Target, an SRPBCC family protein from Actinomycetes: MMGVMTVTATGAATPELAWRRSYYLQRWTAWAPHLTGVDADTPTLAAGTRGRVEILRIATARFRILRVNPQARTWTWRVRVGPLNLLLDHGLDELPTGTRAWVRIRGPWLILALYRPLMWWALRRLVSATNLGTTLGTDKT

Starting nanobody (VHH): EVQLVESGGGVVQPGGSLRLSCVASRILFRSYFMAWYRQTPGNQRDWLATISRDGENKYADSVKGRFTVSRDNAKNTVYLQMNSLRPEDTALYYCRDTFRGYWGQGTLVTVSS

Backbone model:
């Protein structure tokens, strides 16, 4: 059963800091702890970028960046894990005291439900004002 | 464990060619992408080219048409063929395992008349 899920989080990071964390693909493992590796054909977020992410050190997903709008701080990517396809729209909204991050995920409902708490935790870290030097699932090799 | 060794750098005149090699440990060659970067003193490392395990490649605009990346999976080696070299290409050249973020030691290329 296919569904749509939106996850949001707010935090004290400036929109510029949160955008840099999204824009440089190698920084993804610092805020998205379920992502334990990122491998892409460009180092920055651009339409047409493709690559792979390692999830929890046990699964590999292929991805393609579909759209990037730096002025609106939005971007869209498609992620494929075997037969499963997820379509994710991301955005950052400026707040008076920080940033609200949101993601809208389309995919199989059971998968979305399992992913929700991990995605919320990742978004909280994305908009955190603290230095993300170490996280669970970062490249500590 | 994890090692990358670049070689093939040297001094060449403008318009000349060089071929760089990067030998990677077997663990690094599990990565789907390998990339080439370069760095001039006082600057960040600039991405140049990426090659997938299947041989698909992508280039930065500054080197497209002049540089060609290739790989030999049997030898765990990635190559960067640099043609039509300019003085601005003078830099320390690195290969990188994009998955783990590991860097080699670099090989120096000097383009000077």
């Amino acid at each position: 059963m296919m569904g749509v899920m939106t996850v949001t989080a707010t935090g004290a990071a400036t929109p510029e800091l949160a955008w840099r964390r999204s824009y440089y693909l190698q920084r993804w493992t610092a805020w998205a702890p379920h992502l334990t590796g990122v491998d892409a054909d460009t180092p920055t977020l651009a339409a047409g970028t493709r690559g792979r992410v390692e999830i929890l050190r046990i699964a590999t997903a292929r991805f393609r960046i579909l759209r990037v709008n730096p002025q609106a701080r939005t971007w869209t990517w498609r992620v494929r894990v075997g037969p499963l396809n997820l379509l994710l729209d991301h955005g950052l909204d400026e707040l008076p005291t920080g940033t609200r991050a949101w993601v809208r995920i389309r995919g199989p409902w059971l998968i979305l439900a399992l992913y929700r708490p991990l995605m919320w935790w990742a978004l909280r870290r994305l908009v955190s004002a603290t230095n993300l030097g170490t996280t669970l699932g970062t490249d500590k090799t | 464990e994890v090692q990358l060794v670049e070689s093939g750098g040297g001094v060449v005149q403008p318009g000349g060619s060089l071929r760089l090699s990067c030998v990677a440990s077997r663990i690094l060659f599990r990565s789907y992408f390998m990339a080439w970067y370069r760095q001039t003193p006082g600057n960040q490392r600039d991405w140049l080219a990426t090659i997938s395990r299947d041989g698909e490649n992508k280039y930065a605009d500054s080197v497209k048409g002049r540089f060609t990346v290739s790989r030999d999976n049997a030898k765990n080696t990635v190559y960067l063929q640099m043609n039509s070299l300019r003085p601005e290409d003078t830099a320390l050249y690195y290969c990188r395992d994009t998955f783990r973020g590991y860097w080699g030691q670099g090989t120096l290329v000097t383009v000077s008349s």

The site combined target strand residues Asp39, Ala40, Gly48, Arg50, Gly51, Arg52 and Arg64 with a loop carrying Asp41, Thr42 and Pro43. At the start, the nanobody's CDR1 and CDR3 converged on Asp39, CDR2 reached Asp41 and Arg50, and framework Trp47 lay against Thr42 and Pro43. Numbering is sequential along each chain, not an antibody scheme. All structures and outcomes here were computed, with a model rating each interface in place of a binding measurement.

## Mutant 1: positions 33 and 100

Phe33→Lys in CDR1 with Arg100→His in CDR3 scored far below the starting design, and the model found no reliable placement for it. Phe33 had covered target Asp39, Ala40, Asp41 and Gly51, while Arg100 had no stable partner. Losing a flat ring over these small residues is a plausible cause, but the substitutions were not separated.

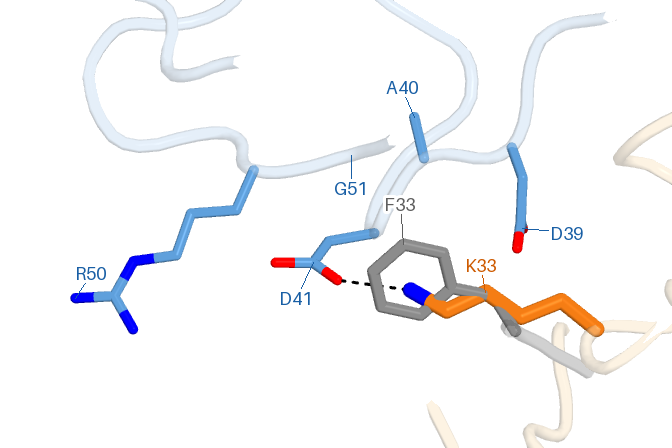
Phe33→Lys near target Asp39, Ala40, Asp41 and Gly51, with the old side chain gray, the new one orange and target residues blue. These views use one predicted model apiece and draw its polar contacts as dashes; some don't hold up in repeat predictions, and the text doesn't count them.

## Mutant 2: position 99

Phe99→Leu in CDR3 scored above the starting design and became the running best. The phenylalanine had touched target Gly37, Val38, Asp39 and Glu54, whereas leucine touched only Gly37 and Asp39. Meanwhile, binder Arg100 gained a salt bridge to Glu54. The smaller side chain may have made room for that pairing, outweighing a new like-charge approach between binder Arg53 and target Arg52.

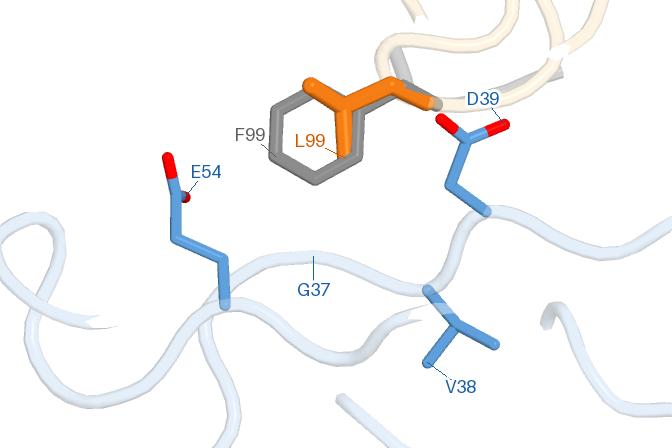
Phe99→Leu beside target Gly37, Val38, Asp39 and Glu54.

## Mutant 3: position 96

Arg96→Asn in CDR3 scored level with the running best and was not kept. Both side chains only grazed target Gln26, so the positive charge seemed dispensable. Binder Leu99 picked up contact with target Val38, to no evident benefit.

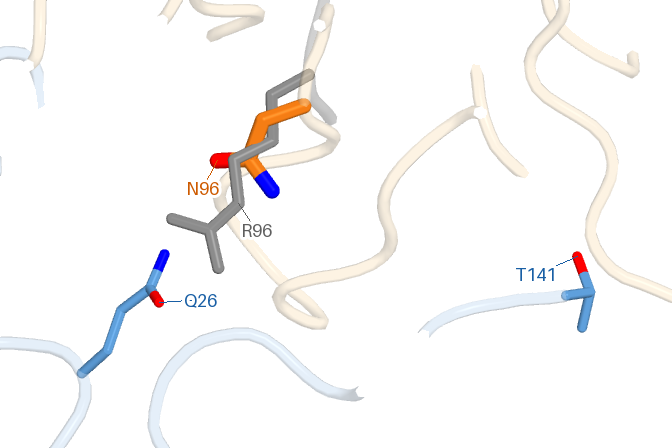
Arg96→Asn with target Gln26 and Thr141.

## Mutant 4: position 100

With Arg100→Phe, the design scored below the running best. Arginine had paired with target Glu54, despite lying near the positive Arg57, and phenylalanine found no lasting contact. Binder Phe33 also lost its backbone hydrogen bond to target Asp39. A neutral ring cannot replace a salt bridge, which probably explains part of the drop.

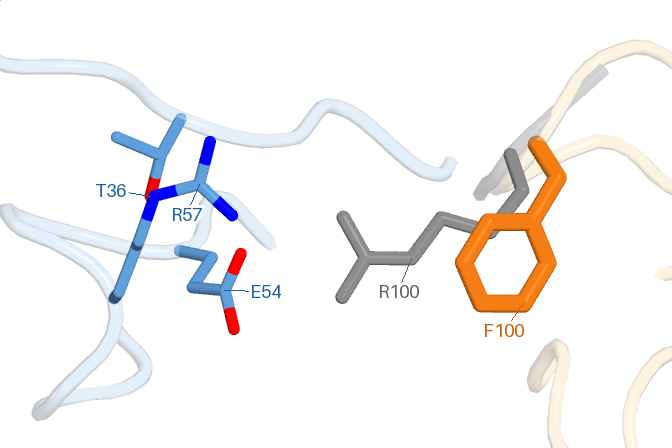
Arg100→Phe near target Thr36, Glu54 and Arg57.

## Mutant 5: positions 33 and 96

Combining Phe33→Ile and Arg96→Asp gave a mutant that scored far below the running best, with no dependable docking arrangement. Isoleucine is hydrophobic but lacks the flat face that Phe33 had laid across target Asp39, Ala40, Asp41, Arg50 and Gly51. That echoed mutant 1, although reversing the charge at position 96 could also have contributed.

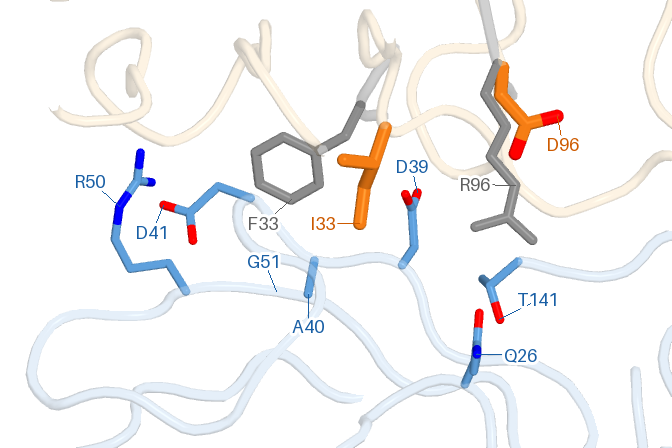
Phe33→Ile and Arg96→Asp, laid onto the earlier design's pose, with target Gln26, Asp39, Asp41 and Arg50.

## Mutant 6: positions 32 and 50

Tyr32→Trp in CDR1 plus Thr50→Pro in CDR2 scored below the running best. Tryptophan preserved the tyrosine's backbone hydrogen bond to target Asp39 and its packing against target Arg52. Proline still touched target Asp41 but, having neither a hydroxyl nor a backbone NH, lost the threonine's hydrogen bond to that residue's backbone. Binder Phe33 also slipped off target Gly51. The proline looked the likelier culprit, though neither substitution was tried alone.

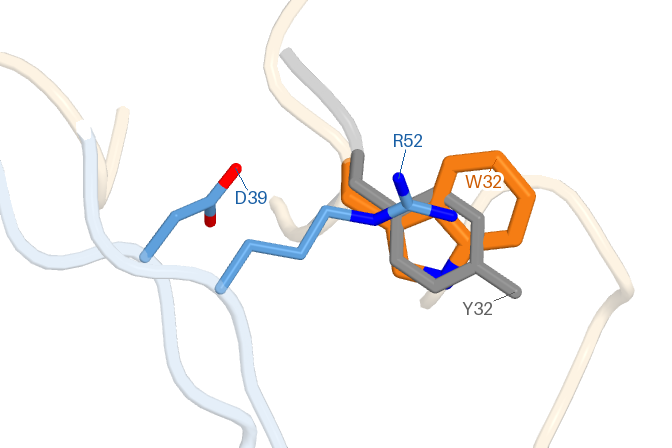
Tyr32→Trp beside target Asp39 and Arg52.

## Mutant 7: position 100

Arg100→Trp scored far below the running best. As with phenylalanine, the salt bridge to target Glu54 vanished without replacement, along with binder Phe33's backbone bond to target Asp39. This time binder Leu99 also left target Gly37, suggesting that the bulkier ring disturbed CDR3 further.

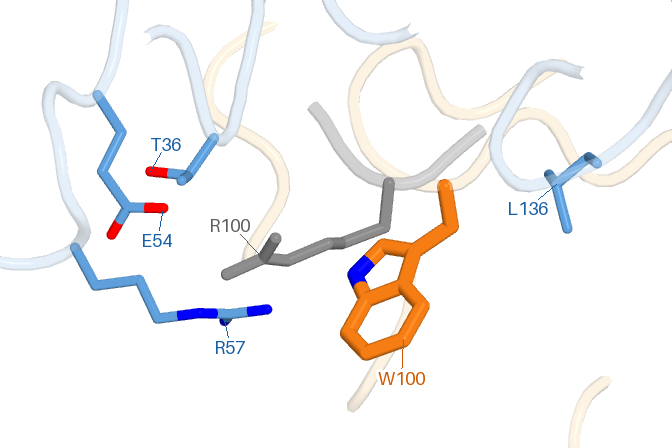
Arg100→Trp with target Thr36, Glu54, Arg57 and Leu136.

## Mutant 8: positions 98 and 100

The CDR3 pair Thr98→Leu and Arg100→Ser scored far below the running best, and the model could not settle on a complex. Thr98 had hydrogen-bonded to target Asp39, and Arg100 had paired with target Glu54. Leucine has no polar side-chain group and serine is short and uncharged, so both links to these acids were probably lost.

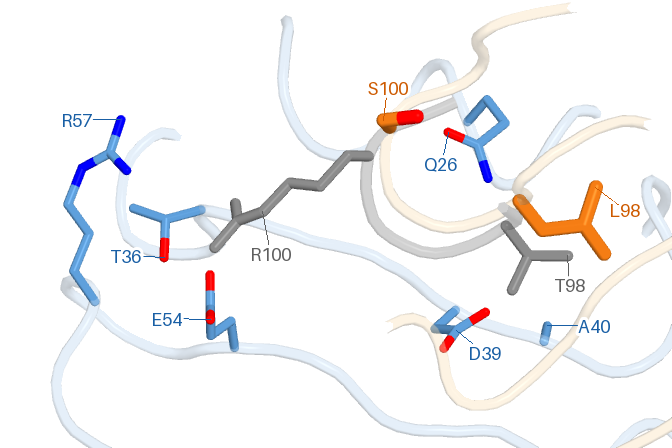
Thr98→Leu and Arg100→Ser near target Gln26, Asp39, Glu54 and Arg57.

## Mutant 9: position 98

On its own, Thr98→Leu scored below the running best. The hydrogen bond to target Asp39 gave way to a backbone bond to target Gln26. Binder Phe33 lost contact with target Gly51, and binder Lys58 lost its bond to target Gly48. A small hydroxyl apparently suited this spot better than a hydrophobic side chain. The milder drop than in mutant 8 implied that Arg100→Ser had added damage there.

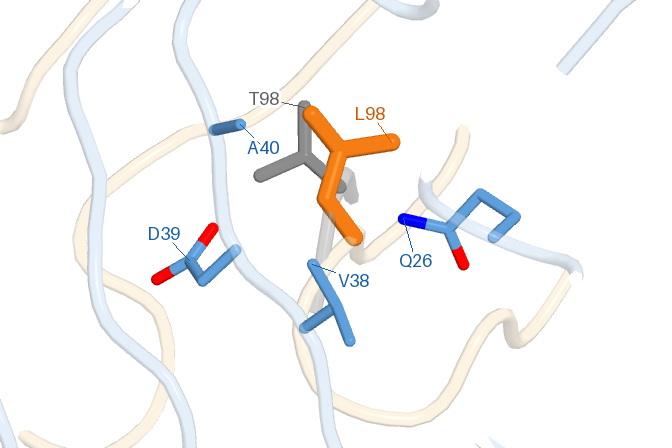
Thr98→Leu with target Gln26, Val38, Asp39 and Ala40.

## Mutant 10: positions 32 and 96

Tyr32→Pro together with Arg96→Phe scored above the running best and replaced it. Proline still packed against target Arg52 but lost the backbone bond to target Asp39, while Phe96 made no persistent contact. The nanobody shifted, giving up Phe33's backbone bond to Asp39 and relieving the like-charge approach of binder Arg53 to target Arg52.

CDR2 now gathered around target Arg50, with a hydrogen bond from binder Ser52, a salt bridge from binder Asp54 and a backbone bond from binder Glu56. The gain may have come from this reseating, but the result could not say which substitution caused it.

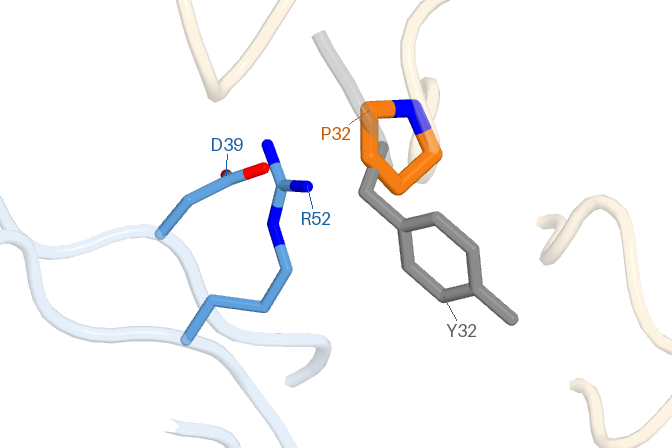
Tyr32→Pro beside target Asp39 and Arg52.

## Mutant 11: positions 29 and 58

Phe29→Ser in CDR1 and Lys58→Arg in CDR2 together scored far below the new running best. Lys58 had formed a salt bridge to target Asp41 and a hydrogen bond to the target Gly48 backbone. Arginine paired with target Asp39 instead, the nanobody moved, and binder Ser52, Asp54 and Glu56 each lost an interaction with target Arg50. Neither residue at position 29 held contact with the target, though the phenylalanine may have supported CDR1 from within.

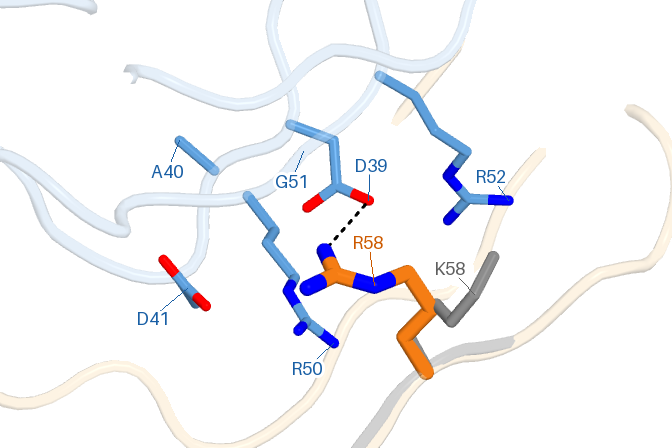
Lys58→Arg, with the old binder laid onto the new pose, near target Asp39, Asp41, Arg50 and Arg52.

## Mutant 12: positions 57 and 58

Asn57→Pro with Lys58→Arg, both in CDR2, scored far below the running best. Arginine retained the salt bridge to target Asp41 but not the bond to target Gly48. Binder Ser52 and Glu56 lost hydrogen bonds to target Arg50, and Glu56 lost its salt bridge to target Arg64. Position 57 had no stable target contact either way, so any harm from proline was presumably through loop shape.

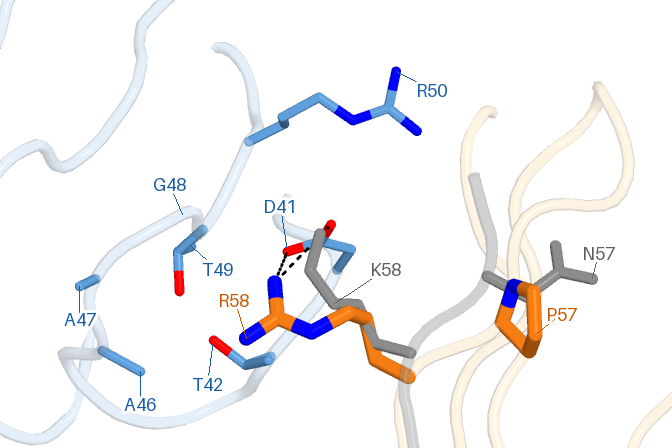
Asn57→Pro and Lys58→Arg near target Asp41, Thr42, Gly48 and Arg50.

## Mutant 13: positions 28 and 58

Leu28→Thr in CDR1 with Lys58→Arg scored about even with the running best and was not carried forward. Position 28 stayed off the interface. Arg58 kept the lysine's links to target Asp41, Thr42 and Gly48 and added a bond to the target Ala47 backbone, while binder Asp54 and Glu56 lost their salt bridges to target Arg50. Arginine could therefore be tolerated, which cast suspicion on its partner substitutions in mutants 11 and 12.

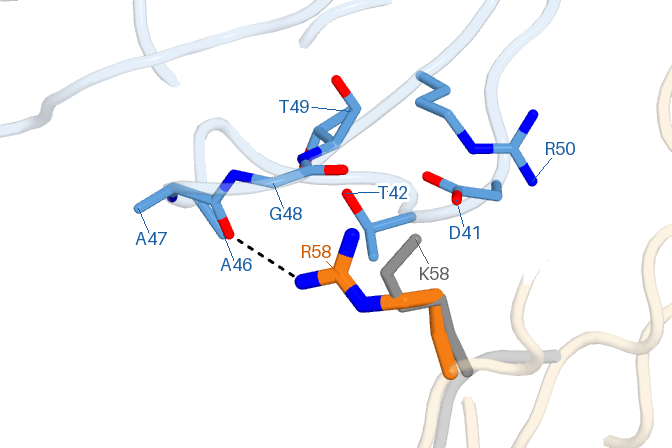
Lys58→Arg beside target Asp41, Thr42, Ala47, Gly48 and Arg50.

## Mutant 14: positions 56 and 96

Glu56→Ser in CDR2 plus Phe96→Arg scored on a par with the running best, which stayed in place. Serine exchanged the glutamate's salt bridges to target Arg50 and Arg64 for a hydrogen bond to Arg50, and position 96 remained out of contact. The contacts do not explain why this cost so little, although exposed salt bridges often contribute only modestly.

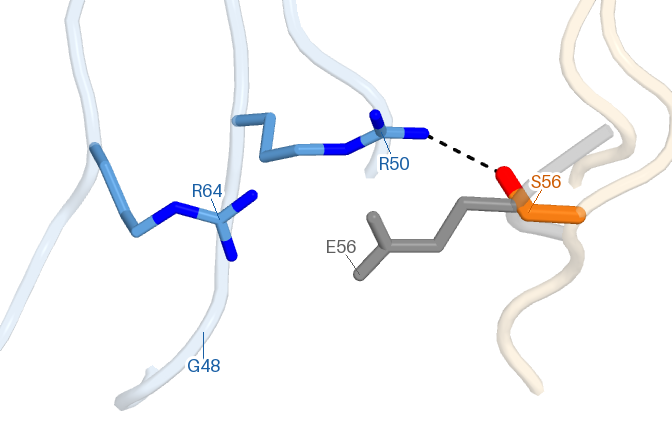
Glu56→Ser with target Gly48, Arg50 and Arg64.

## Mutant 15: position 96

Phe96→Arg alone scored about the same as the running best and was not adopted. Neither side chain engaged the target consistently. Because this restored the original arginine while keeping Pro32, it pointed to Tyr32→Pro as the source of mutant 10's gain. It also suggested that Glu56→Ser had been roughly neutral in mutant 14.

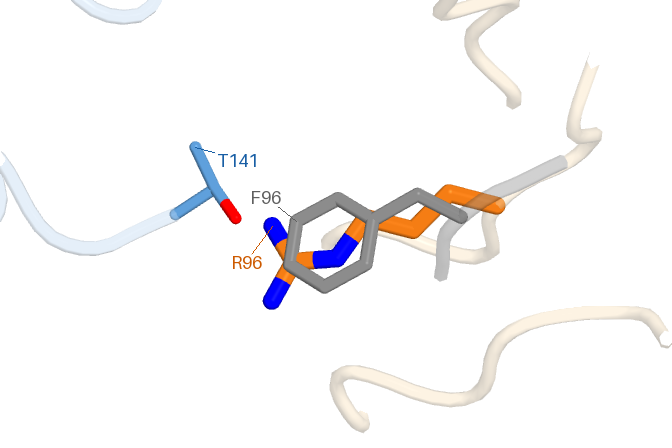
Phe96→Arg with target Thr141.

## The resulting design and the target's preferences

The best design overall was mutant 10, carrying Tyr32→Pro, Arg96→Phe and Phe99→Leu. It scored far above the start, with moderate confidence in its predicted interface.

Final sequence: EVQLVESGGGVVQPGGSLRLSCVASRILFRSPFMAWYRQTPGNQRDWLATISRDGENKYADSVKGRFTVSRDNAKNTVYLQMNSLRPEDTALYYCFDTLRGYWGQGTLVTVSS

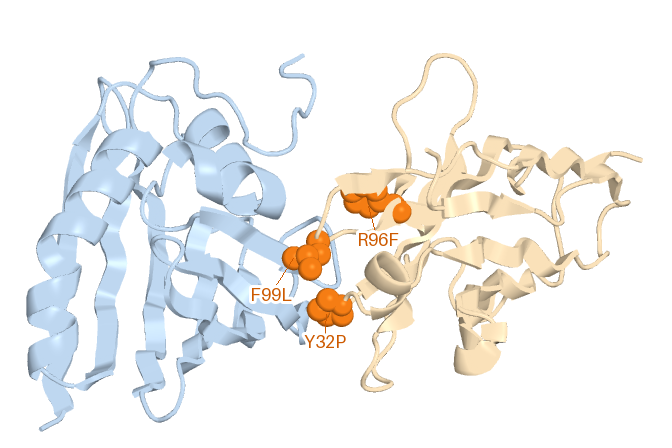
The final complex, with the target pale blue, the binder pale orange and side chains that differ from the start as orange spheres.

The predictions favored a binder that covered target Asp39 to Pro43 and offered polar partners to the charges around it. Binder Phe33 and Trp47 supplied the aromatic packing, while the small hydroxyls of Thr50 and Thr98 bonded to target Asp41 and Asp39. Compact side chains, proline and leucine, were preferred to the original aromatics at binder positions 32 and 99.

In CDR2, the models placed a positive residue at position 58 against target Asp41, and polar or acidic residues at positions 52, 54 and 56 around target Arg50, though not every salt bridge was needed. Position 96 accepted arginine, asparagine or phenylalanine.

The predictions argued against leucine at binder position 98 and against replacing Arg100, especially with an aromatic, although its salt bridge to target Glu54 was seen only before the pose shifted. Replacing Phe29 or Phe33, or putting proline at binder position 50 or 57, also looked risky, but that evidence came only from paired substitutions.